# Designing an antibody Fv against a Spartinivicinus STAS domain-containing protein

Our target was this STAS domain-containing protein: MEAAGSHSGEVDVMTIMTTVTNDEVIIHLGKTFKSCDVAAFVEAYCKHSSSKRLIINLEKTEYISSSALGLFINLKNHLSGGPLRFINGSDFIKKLFSPTGLDERYFIEYAASA

Our starting Fv, numbered sequentially along each chain, was: VH: QVQLVQSGAEVKKPGSSVKVSCKASGYTFGKYALHWVRQAPGQGLEWIGYIISGYDVIEYNQNFKDKATITADESTNTAYMELSSLRSEDTAFYFCARTGPGLKYWGQGTTVTVSS VL: DIQLTQSPSSLSASVGDRVTMSCKSSQSLMRWDKDKSPLAWYQQKPGKAPKLLIYWGYKLESGVPSRFSGSGSGTDFTLTISSLQPEDIATYYCHQNFQGSTFGGGTKLEIK

Co-folded model of the target and the binder:
Amino acid sequence: MEAAGSHSGEVDVMTIMTTVTNDEVIIHLGKTFKSCDVAAFVEAYCKHSSSKRLIINLEKTEYISSSALGLFINLKNHLSGGPLRFINGSDFIKKLFSPTGLDERYFIEYAASA
Amino acid sequence: QVQLVQSGAEVKKPGSSVKVSCKASGYTFGKYALHWVRQAPGQGLEWIGYIISGYDVIEYNQNFKDKATITADESTNTAYMELSSLRSEDTAFYFCARTGPGLKYWGQGTTVTVSS
Amino acid sequence: DIQLTQSPSSLSASVGDRVTMSCKSSQSLMRWDKDKSPLAWYQQKPGKAPKLLIYWGYKLESGVPSRFSGSGSGTDFTLTISSLQPEDIATYYCHQNFQGSTFGGGTKLEIK
């Protein structure tokens, strides 16, 4: 078994999980979402009809880099299936979206907290 | 406590430019959106744009995309708004304001007067 | 583009009166959390910066007198002053931050 995990080139093997419903594409982000994950996100998004509503599941997400946040802002008003939506945001996501005022600009559903 | 202190009044000639500053204190500067809003004499409030400097996010009102340039310097906790190619209709009070929710904290305003 | 239309544009009332003013949005500001509309109300006195009164469409900002209240959802929002005081002479603006960022044209409040 070859260490195909040569660390210099293996990160792009990661597959972003998606759930496709009638009119929605749900993209499930991992614990972190950084610039190195952007290519996989774009590929997952582009596989499906641009007329579908895009939903981003943040259930596991604890960090979003500035470049990744910029990606979401650039996508917001270019989606033909309606506004960009986030679901299951944790307290980590609240700490990102509240000070920036982005929770006023997106449809964001937070997870119930204890 | 949060404070936004703006630079002083400016008198400019048509065709020139002006750069208004907004120095912030009392919070983590780069993590909050900071907005620019103007108000011509006797008129209502008009949104120009905002910056979230820690995330390299800038958005403009479409009417100001070719007029205003918003920047920030995190080392001095200062935001800037530069207006180019000034015209008499750019005469206004210019405010910076921080989110929180709504626009909770406001600078004192900077008068920019454009006259020949 | 979301437009906010405030009415009336000016309003005159007596001290002690109940005062209401309207802000209508050209598009719904409803979120899945319908109690937290991205709509705020500001008071501005001549020569001063605006002062936040109400956020989320209904929530009173800290330090603002309880005679101020906000209500509404979707496209129709109302600011109410339950008993007008002399210091409430000002222009009142509504503001949305959901898509772009837009102020209404203002309601100028005067006391008879």

All structures and binding changes here were computed, and none was measured in the lab.

## Heavy A33L and Y50W

Heavy A33L and Y50W in the binder were predicted to weaken binding sharply, leaving no reliable pose. Ala33 in CDR-H1 had just grazed target Pro99 and Thr100, while Tyr50 in CDR-H2 had hydrogen-bonded to and rested against target Arg105. Both side chains grew, so crowding was plausible, though we could not blame either alone.

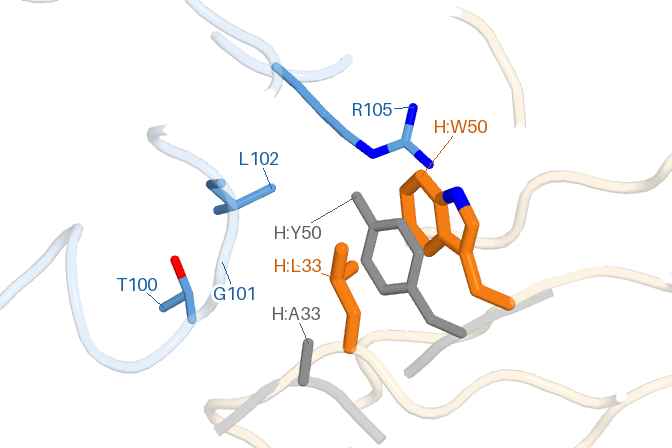
Heavy A33L and Y50W near target Thr100, Gly101, Leu102 and Arg105, with old side chains gray, new ones orange and target residues blue. Each close-up shows one of several predicted models, with close polar atoms joined by dashes; the text follows the consensus of the predictions, so the two can differ.

## Heavy Y32L

The predicted affinity for heavy Y32L was severely compromised, again without a dependable pose. This CDR-H1 tyrosine had lain against target Pro99. Proline stacks well on aromatic rings, and a branched leucine probably could not replace that flat face.

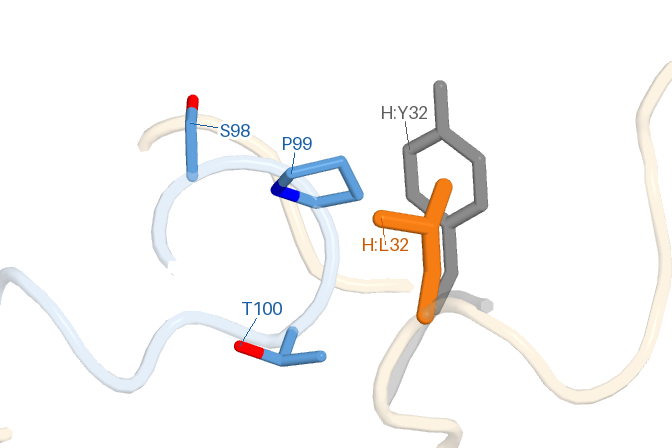
Heavy Y32L, laid onto the earlier pose, beside target Ser98, Pro99 and Thr100.

## Heavy T99H, light R31N and light F98Y

With heavy T99H, light R31N and light F98Y, predicted affinity increased over the start, and this mutant became the working design.

In CDR-H3, Thr99 had hydrogen-bonded to the backbone of target Pro99. Histidine bonded to the Ser98 backbone instead and fitted against Pro99, Gly101 and Glu104. In CDR-L1, Asn31 stayed against target Phe107 but lost arginine's bond to the Asp103 backbone. In CDR-L3, Tyr98 kept its contacts with target Lys76 and Arg105 but left Phe107. Nearby, heavy Ala33 gained a backbone bond to target Pro99 as heavy Lys31 lost one to Thr100. The histidine's broader fit was an appealing explanation, but the three mutations shared the credit.

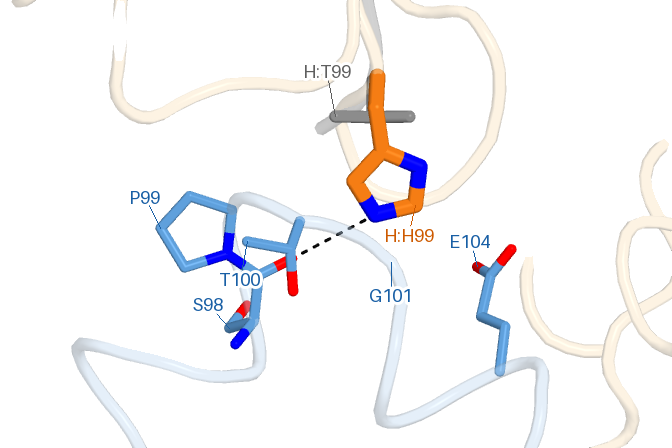
Heavy T99H with target Ser98, Pro99, Gly101 and Glu104.

## Heavy Y55K and E59T

Heavy Y55K and E59T, both in CDR-H2, were predicted to weaken binding greatly. Tyr55 had covered target Ser66, Leu69, Leu96 and Thr100, a largely nonpolar helical patch, and lysine reached only the first two. Meanwhile, Glu59's salt bridge to target Arg105 gave way to a threonine hydrogen bond with Asn74. Either loss could have been costly.

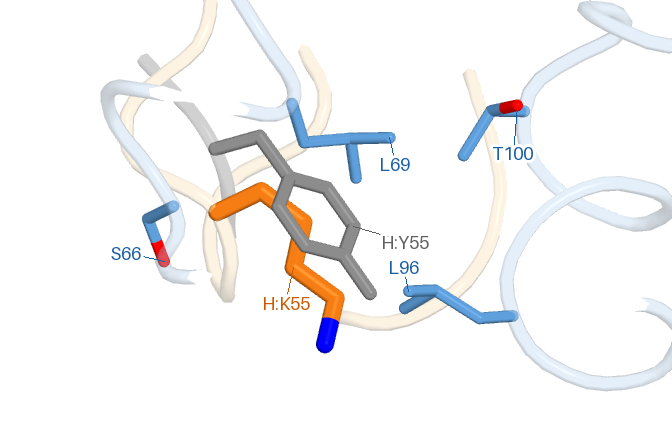
Heavy Y55K with target Ser66, Leu69, Leu96 and Thr100.

## Heavy Y32W

The predicted affinity for heavy Y32W was essentially unaltered, so the working design kept tyrosine. Tryptophan lay against target Pro99 just as tyrosine had. Set beside the leucine mutant, this suggested that an aromatic face mattered more than its exact size.

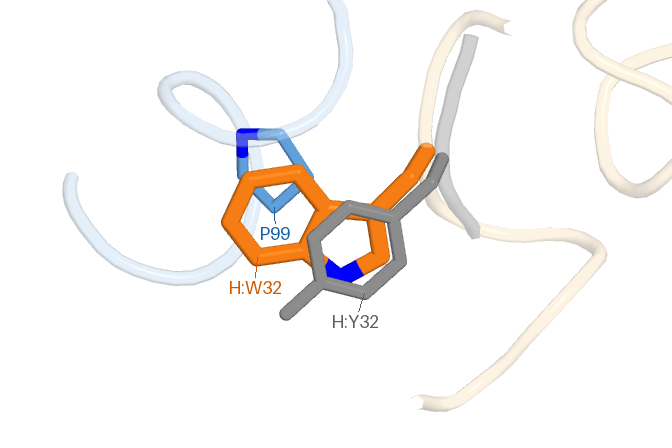
Heavy Y32W beside target Pro99.

## Heavy I52S, heavy V57P and light N31H

With heavy I52S, heavy V57P and light N31H, predicted affinity fell far below the working design's, and no convincing pose emerged. In CDR-H2, Ile52 had touched target Ile73 and Thr100, and Val57 had also met Ile73. Light Asn31 had rested on target Phe107. Serine removed nonpolar bulk and proline may have distorted the loop, but we could not separate the three effects.

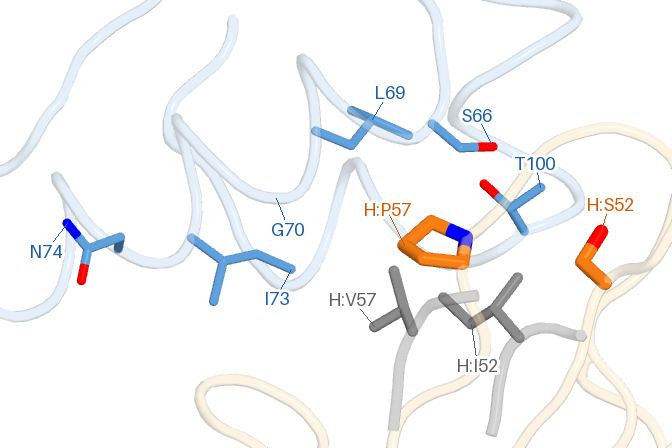
Heavy I52S and V57P near target Leu69, Gly70, Ile73 and Thr100.

## Heavy G54A

Heavy G54A was predicted to leave binding about as it was, and it was not kept. The backbone of this CDR-H2 glycine had hydrogen-bonded to target Ser66, which alanine only brushed. That bond was apparently dispensable.

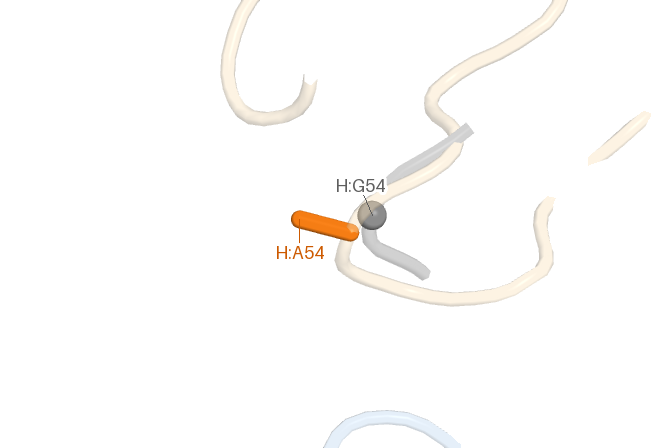
Heavy G54A, with no target residue close enough to be drawn.

## Heavy I52N, light N31I and light W32I

The predicted affinity for heavy I52N with light N31I and W32I was badly compromised, and the pose was unresolved. Polar asparagine replaced the isoleucine facing target Ile73 and Thr100. In CDR-L1, Asn31 had touched target Phe107, and Trp32 had spanned Arg85 and Phe107. Isoleucine offered neither an amide nor a broad ring, so both chains may have lost their footing.

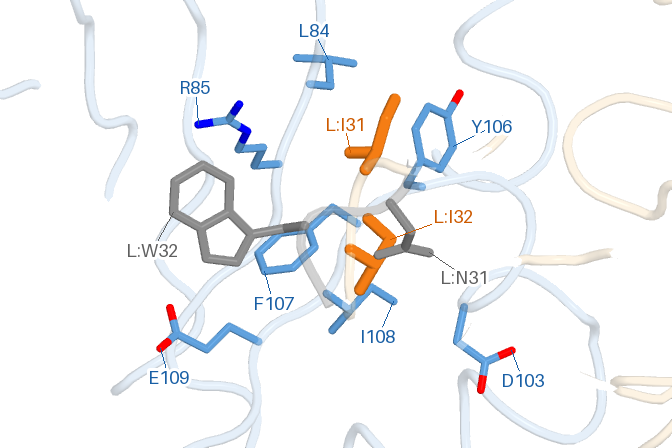
Light N31I and W32I, laid onto the earlier pose, near target Arg85, Phe107 and Glu109.

## Heavy Y32I and I52T

With heavy Y32I and I52T, predicted affinity dropped steeply relative to the working design, with no trustworthy pose. The ring over target Pro99 was gone, and a smaller, more polar residue replaced the one facing Ile73 and Thr100. Given what leucine had done at heavy position 32, losing the ring might have been enough.

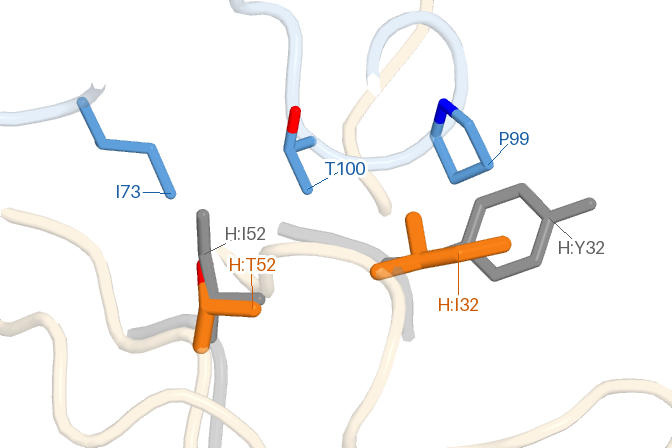
Heavy Y32I and I52T, laid onto the earlier pose, with target Ile73, Pro99 and Thr100.

## Heavy P101G, light W32Y and light N97S

Heavy P101G with light W32Y and N97S was predicted to weaken binding. Position 101 in CDR-H3 hardly met target Glu104 either way, though glycine may have loosened the loop. Light Tyr32 kept target Phe107 but exchanged Arg85 for Pro83. In CDR-L3, Ser97 preserved asparagine's hydrogen bond to target Glu104 without its close packing. Any of these might have contributed.

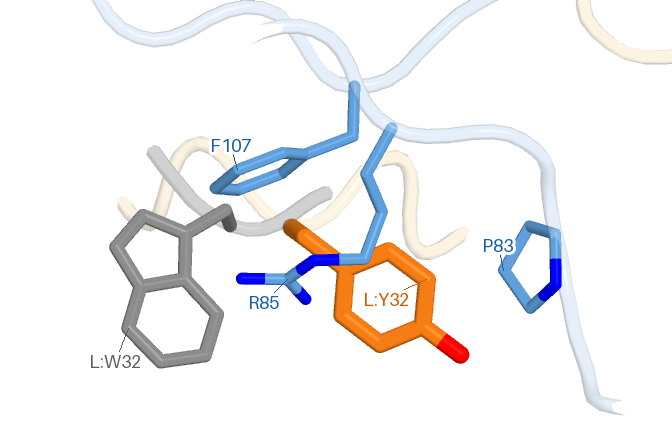
Light W32Y with target Pro83, Arg85 and Phe107.

## Heavy Y32W and Y50Q

The predicted affinity for heavy Y32W and Y50Q was improved, and both entered the working design. Trp32 stayed on target Pro99. Gln50 gave up tyrosine's hydrogen bond to target Arg105 and only skimmed that residue and Thr100. Elsewhere, heavy Ala33 settled against target Thr100, and light Tyr98 gained a hydrogen bond to target Lys76.

So why would giving up a bond help? Y32W alone had been neutral, which pointed to Y50Q or to the pairing. Perhaps a slimmer residue let its neighbours sit closer, an idea consistent with the earlier mutant carrying tryptophan at position 50.

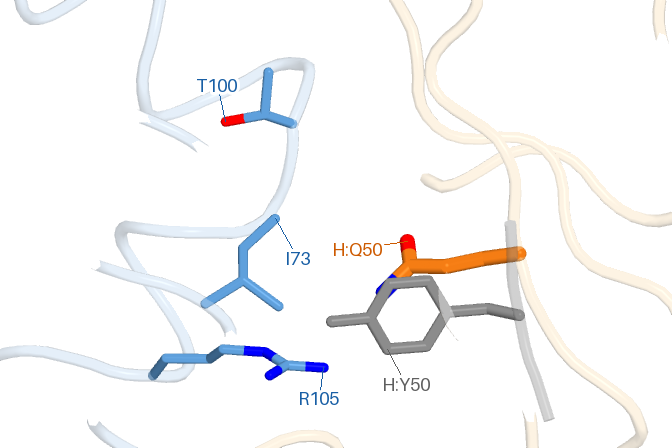
Heavy Y50Q with target Ile73, Thr100 and Arg105.

## Heavy Y55E

With heavy Y55E, predicted affinity decreased relative to the working design. Glutamate hydrogen-bonded to target Ser66 and still touched Leu69, but lost Leu96 and Thr100. New bonds from light Asn97 to target Arg105 did not make up the difference. Like lysine, it probably brought charge to a patch better suited to tyrosine's broad coverage.

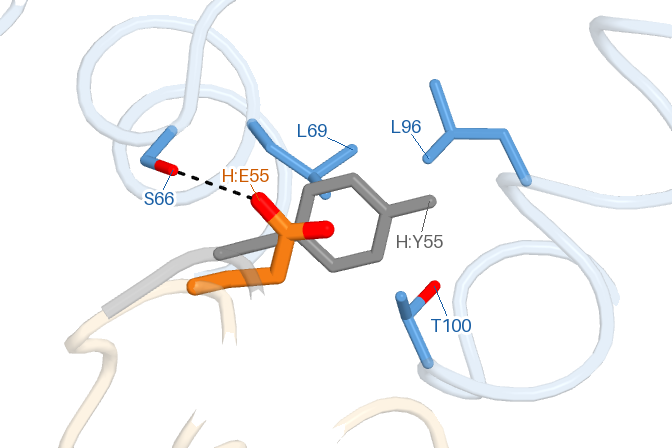
Heavy Y55E with target Ser66, Leu69, Leu96 and Thr100.

## Heavy I52P, heavy G102A and light P38L

Heavy I52P, heavy G102A and light P38L were predicted to weaken binding drastically, and no credible pose remained. Ile52 had rested on target Thr100. Gly102 in CDR-H3 had made a backbone hydrogen bond to target Glu104, and Pro38 in CDR-L1 had pressed against that same glutamate. Every mutation here added or removed a proline or glycine, so altered loop shapes were a reasonable suspicion.

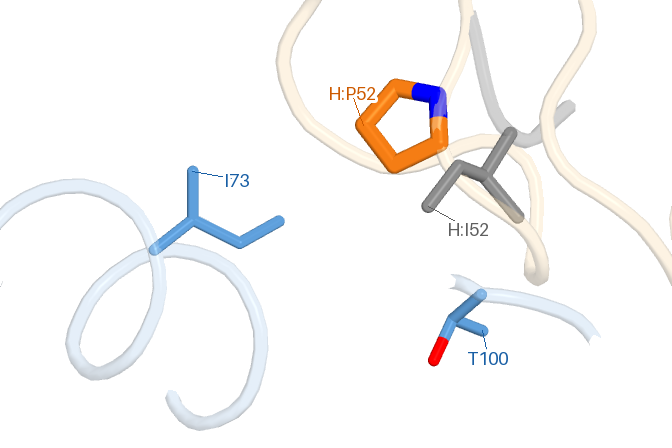
Heavy I52P, laid onto the earlier pose, with target Ile73 and Thr100.

## Light N97F

The predicted affinity for light N97F was compromised. Phenylalanine still leaned on target Glu104 and made a backbone bond to Arg105, but lost asparagine's hydrogen bond to Glu104. Light Trp56 also replaced light Pro38 against that glutamate. Recall that serine had kept the bond and lost the packing: asparagine may have suited this site by supplying both.

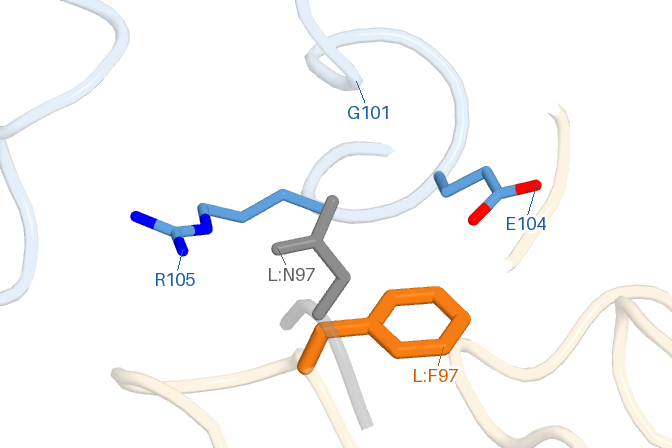
Light N97F with target Gly101, Glu104 and Arg105.

## Heavy A33N, heavy Y55F and light W32Y

With heavy A33N, heavy Y55F and light W32Y, predicted affinity decreased against the working design. Asn33 kept alanine's contacts and added a bond to the backbone of target Thr100. Phe55, however, held no consistent contact with tyrosine's patch, hinting that a ring alone was insufficient. Light Trp32 had by now spread across target Arg53, Ile55, Pro83, Leu84 and Arg85, mostly strand residues, whereas tyrosine reached only Pro83 and Phe107. The lost coverage plausibly outweighed the new bonds.

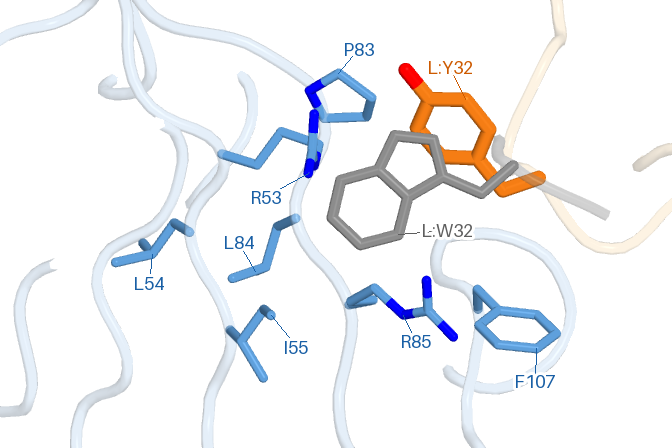
Light W32Y with target Arg53, Ile55, Pro83, Leu84, Arg85 and Phe107.

## Light G100Q

Light G100Q was predicted to strengthen binding, and it joined the working design. This CDR-L3 glycine had scarcely reached target Asn77 and Arg105. Glutamine lay against Asn77 and bonded to it through its own backbone. Light Asn31 gained hydrogen bonds to target Lys76 and the Arg105 backbone, and light Gln99 gained one to the Lys76 backbone. Light Asp33 left target Phe107 and light Tyr98 lost its bond to Lys76, but on balance the light chain seemed better seated along this polar helix.

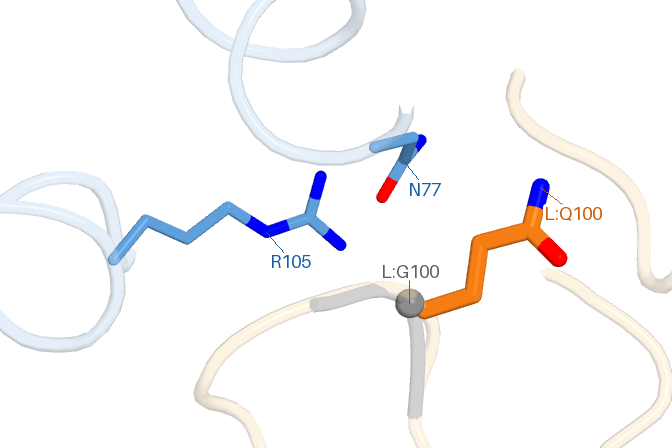
Light G100Q with target Asn77 and Arg105.

## What the target wanted from a binder

The best design carried heavy Y32W, Y50Q and T99H with light R31N, F98Y and G100Q. It had a confidently modelled interface and far better predicted binding than the start.

Its sequence was: VH: QVQLVQSGAEVKKPGSSVKVSCKASGYTFGKWALHWVRQAPGQGLEWIGQIISGYDVIEYNQNFKDKATITADESTNTAYMELSSLRSEDTAFYFCARHGPGLKYWGQGTTVTVSS VL: DIQLTQSPSSLSASVGDRVTMSCKSSQSLMNWDKDKSPLAWYQQKPGKAPKLLIYWGYKLESGVPSRFSGSGSGTDFTLTISSLQPEDIATYYCHQNYQQSTFGGGTKLEIK

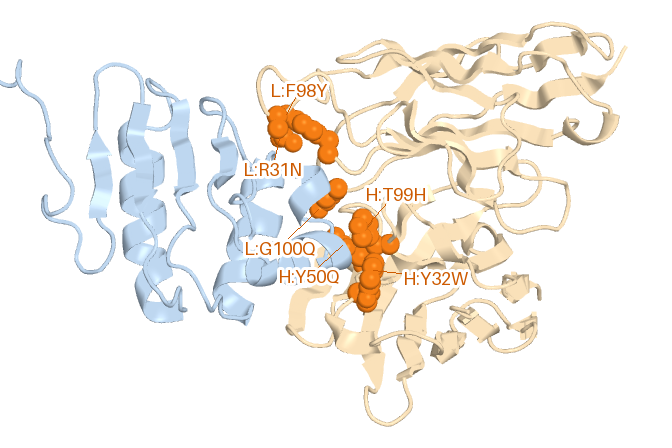
The final complex, with the target pale blue, the binder pale orange and side chains that differ from the start as orange spheres.

So what did the predictions favor? On the heavy chain, they favored an aromatic residue at 32 over target Pro99, and Tyr55 across Ser66, Leu69, Leu96 and Thr100. The best design also used small Ala33, slim Gln50, and nonpolar Ile52 and Val57 around target Thr100 and Ile73, with Glu59 paired to Arg105 and His99 and Gly102 meeting Glu104. Those preferences were less certain, since none was changed alone.

On the light chain, they favored Asn97 for bonding and packing with target Glu104, and Gln100 against Asn77. With more doubt, they favored broad Trp32 over the target's strands, Pro38 beside Glu104 and polar Asn31 near Lys76.

They argued against aliphatic residues at heavy 32, charge at heavy 55 and phenylalanine at light 97. Replacing heavy Ile52 or light Trp32, or enlarging heavy Ala33, also went with weaker predicted binding every time, though always alongside other mutations.